Designing a minibinder against a phage tail assembly chaperone-like protein

The target is a phage tail assembly chaperone-like domain-containing protein from Chromobacteriaceae.

Target sequence, possibly one domain of the protein: MLLHSVQTPRGEILNVSEQEARDVFGASEQAIADARKATILQTLRIERDERLRACDWTQVQDVVLTADQKATWAKYRQALRDLPETVTDLSQIVWPQLPV

Starting binder: QDYRAILDRAAVKYAREKNLVLYKEKPDDEGYPSPAYLRVVPGGWIPFYVDKDNNLQAEVENYDKYSDEEQEKIEEAIEKVYELFEELQ

A model of the two together, with the target as the first chain:
């Protein structure tokens, strides 16, 4: 797995594999574990932001949606915003269901 | 104003865009920041730094040992990082 960033005794390394971080740069197992979790969470936030952008059209002032449809999209978007703070198992991400 | 900080940001930005390894070594005992080292070819590092006259530097050691294709990748990376430096100013 590529780590977005990992701390090593020599300094900060970007875009390095877990194996190279350990074997070449001497990163501790704890630093690798922390960086893995941070990398997964950063990837989740990027994907979440993409899903929010994909439904930004639902939020314009004059969009043609009923009040119930607007409420459904707002609930979906709030679930997306909450996901990084509410996820309990980073290995099993459950995305909010896209409204119909 | 701080050319060193801007150059570091440019190198980081390029490395993230291209998924390249970048190494930010800890400052030395006197607190001087080390170069940002970018790897674009196997075994080769581009050291991005600002010299004492405030000039951008990226002098690669043993440059002639690299193939023509590898030298092209090194020159492209330097050019792109310098373009990003200008944008971030």
């Amino acid at each position: 797995m590529l780590l977005h960033s990992v701390q090593t005794p020599r300094g900060e390394i970007l875009n390095v594999s877990e194996q190279e971080a350990r074997d070449v740069f001497g990163a501790s197992e704890q630093a690798i574990a922390d960086a893995r979790k941070a990398t997964i969470l950063q990837t989740l936030r990027i994907e979440r932001d993409e899903r929010l952008r994909a439904c930004d059209w639902t939020q314009v002032q004059d969009v043609v949606l009923t009040a119930d449809q607007k409420a459904t999209w707002a609930k979906y978007r709030q679930a997306l915003r909450d996901l990084p703070e509410t996820v309990t198992d980073l290995s099993q991400i459950v995305w909010p269901q896209l409204p119909v | 104003q701080d050319y060193r900080a801007i150059l570091d940001r440019a190198a980081v930005k390029y490395a993230r865009e291209k998924n390249l390894v970048l190494y930010k070594e800890k400052p030395d005992d006197e607190g001087y920041p080390s170069p940002a080292y970018l790897r674009v070819v196997p075994g080769g590092w581009i050291p991005f730094y600002v010299d004492k006259d405030n000039n951008l530097q990226a002098e690669v050691e043993n440059y002639d040992k690299y193939s023509d294709e590898e030298q092209e990748k090194i020159e492209e990376a330097i050019e792109k990082v310098y373009e990003l430096f200008e944008e971030l100013q």

Every structure and every change in binding described here is a computed prediction, and none has been measured.

1. Q: Are the binder substitutions V21I, L22Y and Y23N predicted to be an improvement or a regression from the baseline, the starting design? A: A large regression. In the baseline, the binder's loop residue L22 rests against target L14 and shares a backbone hydrogen bond with it. Binder Y23 lies against target R10, I13 and F25, while V21 only grazes the target. The variant cannot be placed reliably. Small, polar asparagine may cover I13 and F25 poorly, but any of the substitutions could be responsible.

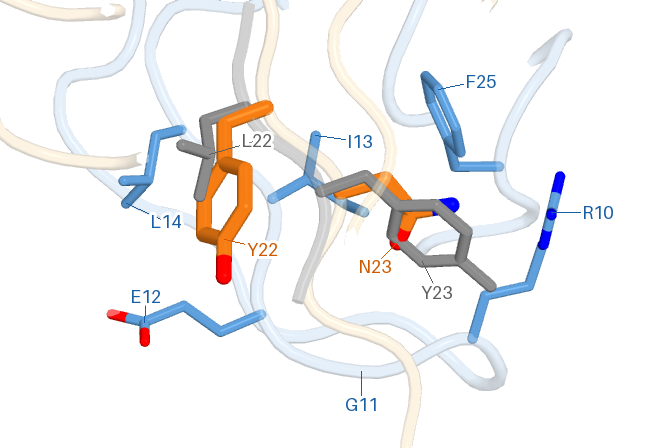
Y23N and L22Y near target R10, I13, L14 and F25, with old side chains in gray, new ones in orange and target residues in blue. The close-ups each come from a single predicted structure, whose polar contacts are dashed; the description keeps to bonds found in a majority of the models.

2. Q: Do V21L, L22V and K26T improve on the baseline's predicted binding? A: No, they are a long step backward, and the complex is too uncertain to show new contacts. Besides shortening the side chain against target L14, this set replaces binder K26, which lies along target R10 and G11 and hydrogen-bonds to the backbone of P9 and R10. Valine and threonine may lack the reach of the residues they replace.

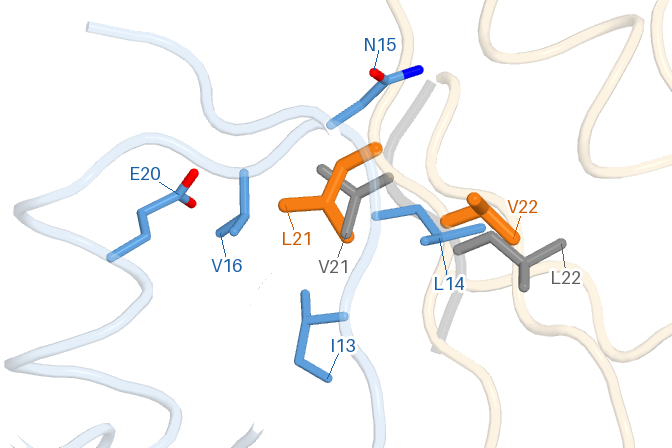
V21L and L22V beside target I13, L14, N15 and V16.

3. Q: Should K26Q with R39K be expected to gain binding? A: No, the pair is predicted to lose a great deal, leaving no dependable bound structure. Glutamine removes the charge at binder position 26. Binder R39, in another loop, forms a salt bridge with target E20; lysine keeps the charge but has less reach and fewer ways to hydrogen-bond. Either change could matter.

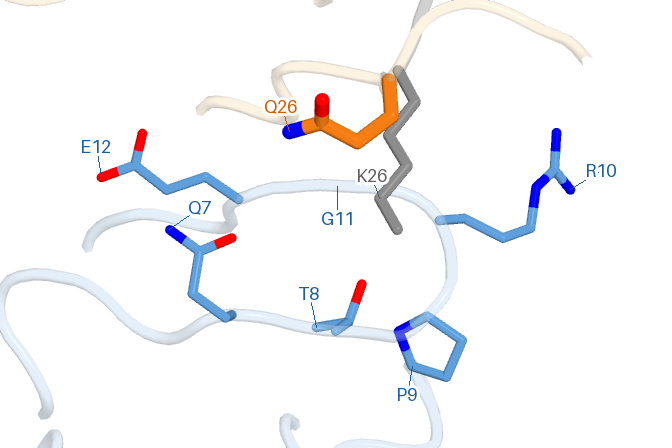
K26Q near target P9, R10 and G11.

4. Q: Do L20Y and Y23D reduce the binder's modelled hold on the target? A: Yes, the hold is reduced. Binder position 20 keeps its backbone hydrogen bond to target N15. Binder D23 gains a salt bridge with target R10 and still meets I13, but loses the tyrosine's contact with F25. An exposed charge pair may be a poor trade for nonpolar contact, although L20Y could also contribute.

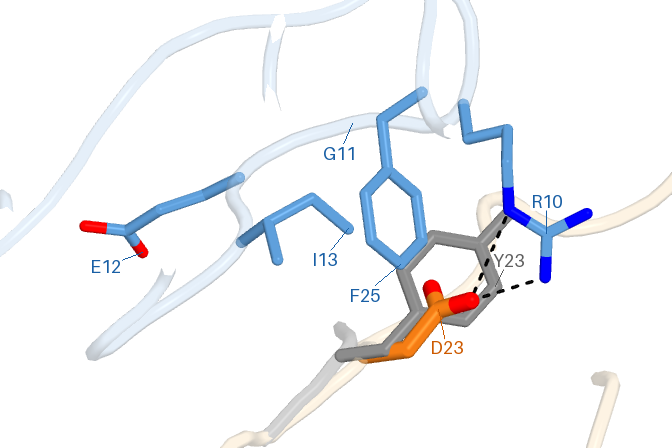
Y23D among target R10, I13 and F25.

5. Q: Is predicted binding worse or better with V21I alone? A: Worse. Binder V21 lightly brushes target I13, L14, N15 and V16, and isoleucine makes firmer contact with V16 only. That gain does not explain the decline. Perhaps extra bulk on a side chain that branches next to the backbone fits awkwardly here.

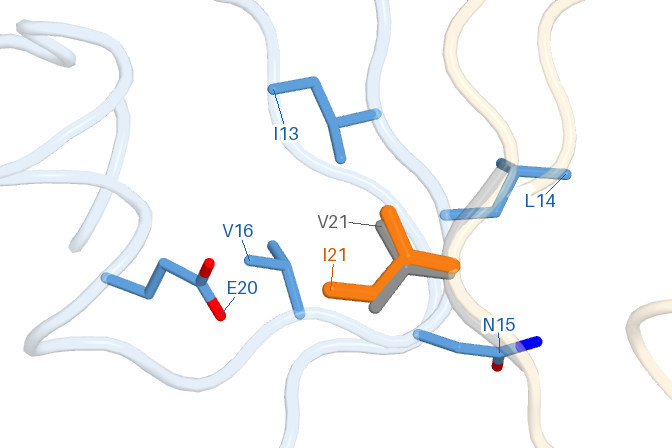
V21I beside target I13, L14, N15 and V16.

6. Q: Do L20M, L22Q and K24F compromise predicted binding relative to the baseline? A: Yes, severely, and the binder's position becomes uncertain. Binder K24 pairs with target E12 through both a backbone hydrogen bond and a salt bridge, and phenylalanine cannot supply the charge. Glutamine also puts a polar group where binder L22 meets the nonpolar target L14. Both are plausible costs, though neither is separated from L20M.

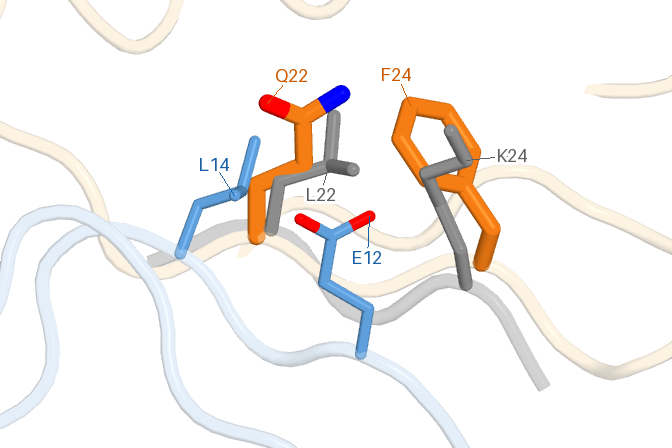
L22Q and K24F opposite target L14 and E12.

7. Q: In predicted binding, is K24H with R39K an improvement or a regression? A: A large regression, with no trustworthy model of the complex. Both binder positions form salt bridges in the baseline, K24 with target E12 and R39 with target E20. Histidine is shorter than lysine and mostly uncharged at neutral pH, so the pair may weaken both bridges at once.

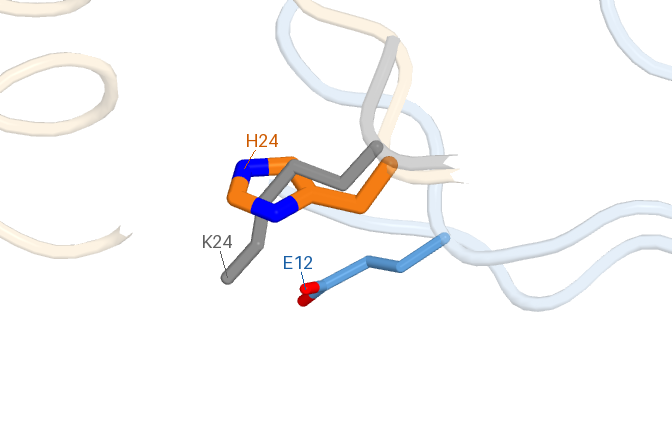
K24H next to target E12.

8. Q: Is L20P expected to improve on the baseline? A: No, it is about on par, so L20 stays. Proline preserves the binder's backbone hydrogen bond to target N15. Since proline has no amide hydrogen, that bond presumably uses the carbonyl oxygen, and the leucine side chain appears dispensable.

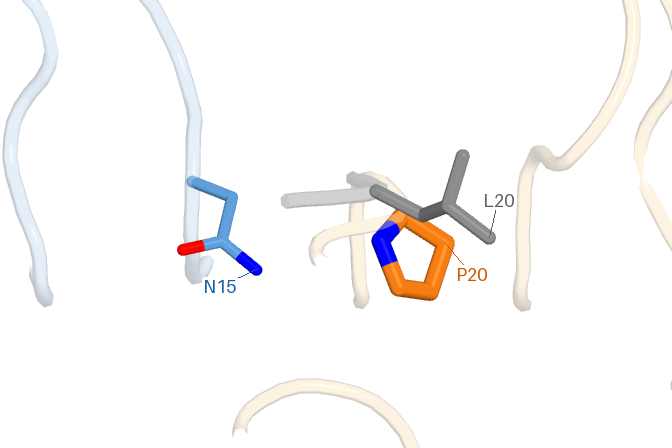
L20P next to target N15.

9. Q: Should V21L alone be considered a predicted gain in binding? A: Yes, it gains, and the variant becomes the baseline. Where valine only skims the surface, binder L21 settles against target I13, V16 and F25. Leucine branches farther from the backbone than valine or isoleucine, which probably lets it reach across this hydrophobic patch. The loss in trial 2 therefore likely comes from the accompanying substitutions.

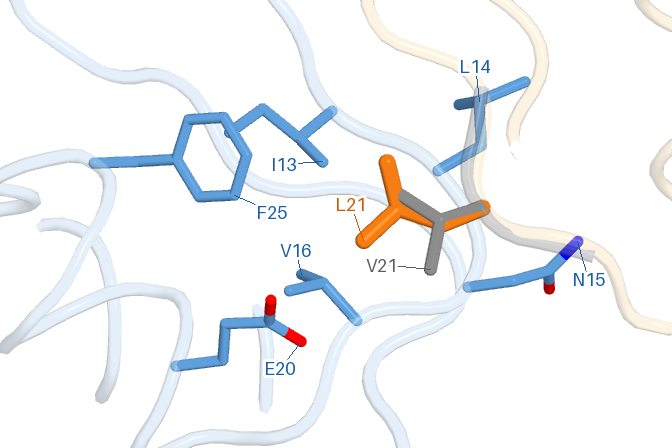
V21L among target I13, V16 and F25.

10. Q: Do L22A, K24H and E25S loosen the predicted hold on the target? A: Yes, greatly. Binder A22 keeps its backbone bond and contact with target L14, though with much less side chain. Binder H24 loses both the backbone bond and the salt bridge to target E12, and S25 gives up a salt bridge to target R10. Binder K26 also loses its backbone bond to R10, while binder R16 gains contact with L14. This end of the loop seems to come loose, with no single substitution established as the cause.

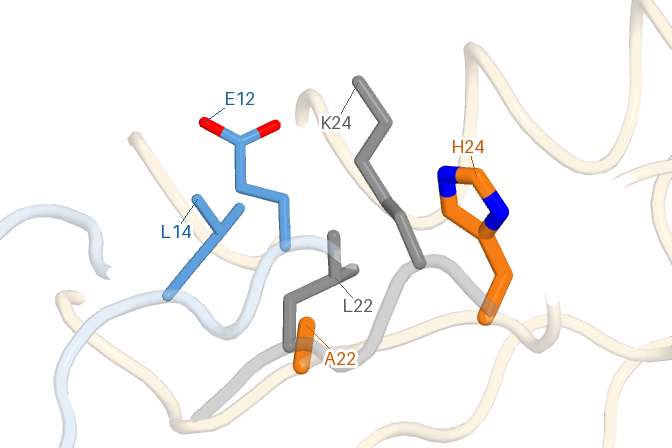
L22A and K24H opposite target L14 and E12.

11. Q: Is computed binding worse or better with N19H and L22A? A: Much worse, and no reliable bound arrangement emerges. Binder N19 has only a glancing contact with target N15, whereas L22 sits against target L14. Trimming leucine to alanine is the likelier cost, since every variant that replaces L22 fares badly, but none replaces it alone.

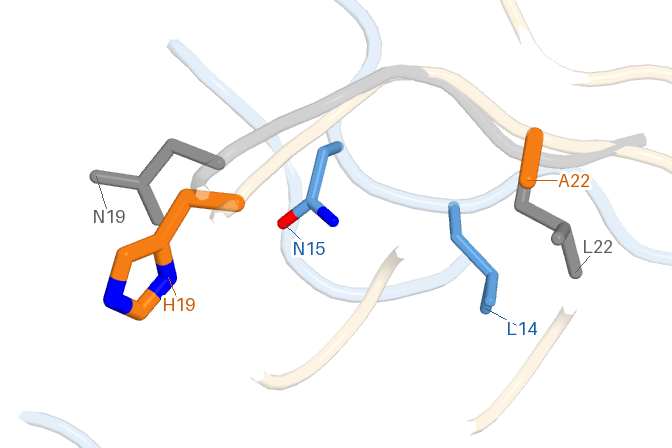
L22A and N19H near target L14 and N15.

12. Q: Do R16N, N19L and Y23V compromise predicted binding? A: No, they improve it, and all are carried forward. In the binder's first helix, N16 hydrogen-bonds to target N15, which arginine only brushes. Binder L19 remains peripheral. Binder V23 gives up the tyrosine's contact and hydrogen bond with target R10 but stays against I13 and F25, and binder K24 gains close contact with target E12. A compact nonpolar residue seems sufficient at 23, though the gain belongs to the set.

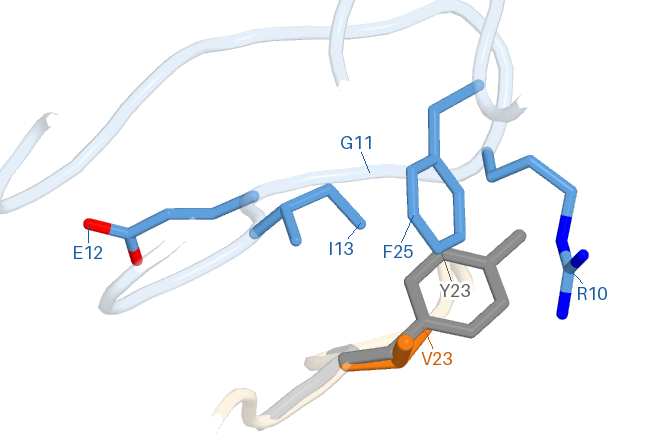
Y23V among target R10, I13 and F25.

13. Q: Are L20N and K24W a predicted improvement or a regression from this baseline? A: A large regression, and the binder cannot be positioned with confidence. Bulky, neutral tryptophan cannot reproduce binder K24's salt bridge with target E12. That fits the other losses involving position 24, but asparagine might also disturb the binder loop where it bonds to target N15.

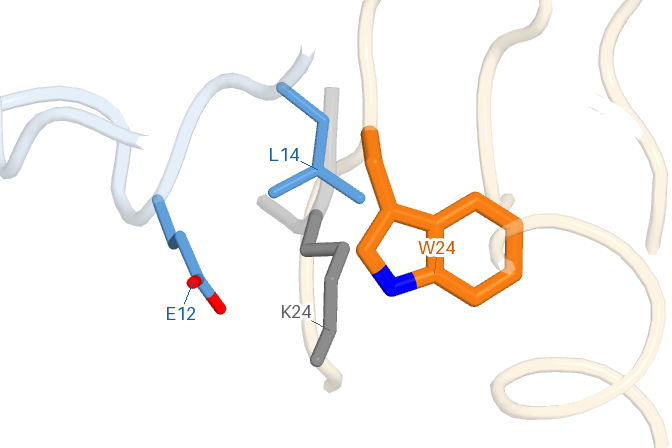
K24W near target E12 and L14, with the variant overlaid on the earlier design's pose.

14. Q: Does L20I improve on the baseline's modelled binding? A: No, it is a step backward. The binder's backbone hydrogen bond to target N15 survives, so the contacts offer no explanation. Although proline is tolerated here, the side chain evidently can matter, perhaps through the shape of the loop.

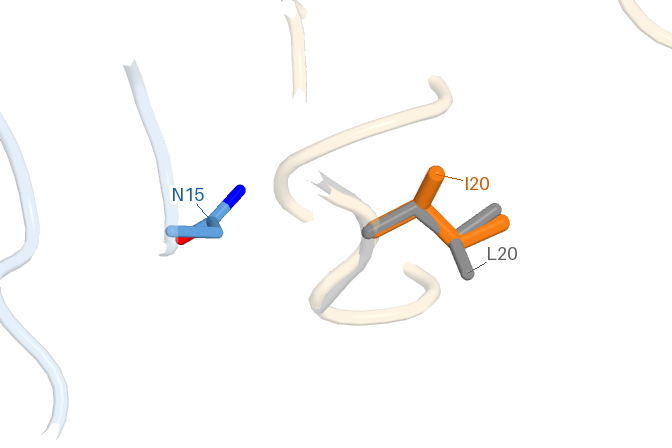
L20I next to target N15.

15. Q: Should L19M with E25R be expected to gain binding? A: Yes, a gain is predicted, and both join the baseline. Binder M19 lightly touches target L2 as well as N15. Binder R25 has no lasting target contact, giving up the glutamate's salt bridge and close contact with target R10. Binder K26 loses its backbone bond to R10, while binder K24 now also rests against target L14. These shifts do not clearly explain the gain, but they suggest that the bonds to R10 are expendable.

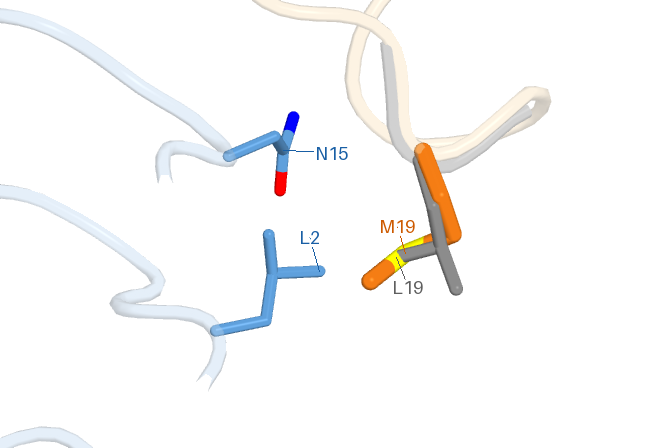
L19M near target L2 and N15.

16. Q: Do M19G, L20F and V23L reduce the predicted hold on the target? A: Yes, the hold weakens, and the baseline stands. Binder G19 loses the light touch on target L2, and F20 keeps the backbone bond to target N15. Binder L23 lies against target R10, G11 and I13 but leaves F25. Losing F25, as in trial 4, may be costly, although both trials also put an aromatic residue at binder position 20.

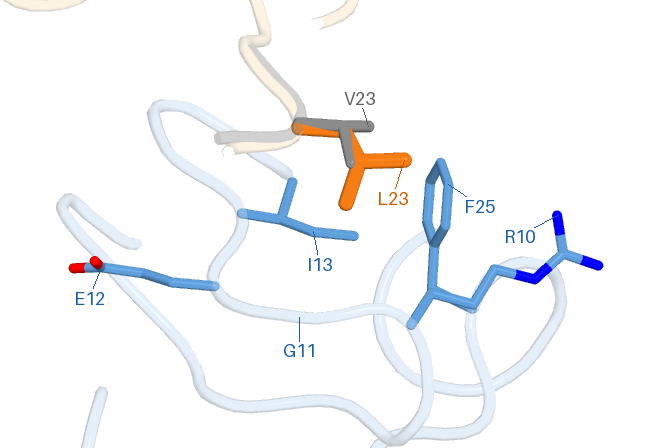
V23L among target R10, G11, I13 and F25.

The best design comes from trial 15 and carries R16N, N19M, V21L, Y23V and E25R. It is predicted to bind far better than the starting design, with a confidently modelled interface.

Final binder: QDYRAILDRAAVKYANEKMLLLVKRKPDDEGYPSPAYLRVVPGGWIPFYVDKDNNLQAEVENYDKYSDEEQEKIEEAIEKVYELFEELQ

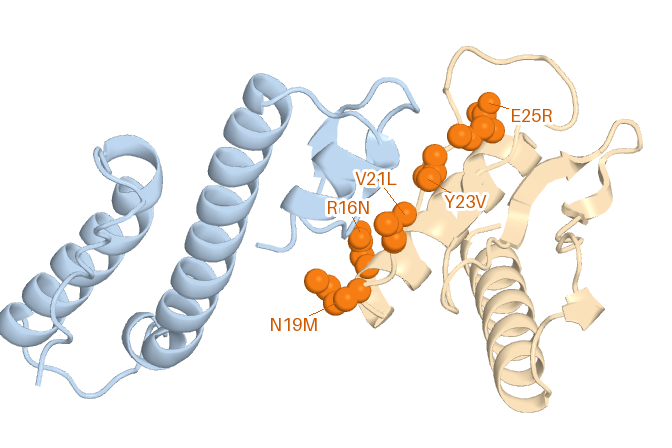
The whole final complex, with the target in pale blue, the binder in pale orange and side chains that differ from the start as orange spheres.

The predictions favor a binder loop that runs along the target's E12–L14 strand, with backbone hydrogen bonds from binder L22 to target L14 and binder K24 to target E12. They favor nonpolar side chains on both faces of that strand. On one face, binder L21, V23 and W45 cover the patch formed by target I13, V16 and F25; on the other, binder L22 and V12 meet target L14. Leucine at 21 is the only substitution predicted to help by itself.

Around this core, the favored design keeps long, positive side chains at binder K24 and R39 for target E12 and E20, and retains K26 against target R10. Target N15 takes hydrogen bonds from binder N16 and the backbone of A15 and L20, with M19 at the edge. Salt bridges to target R10 appear unnecessary.

The predictions argue against isoleucine at binder position 20 or 21. They also discourage replacing binder L22, K24, K26 or R39, and choosing a residue at 23 that abandons target F25, though that evidence comes only from combined substitutions.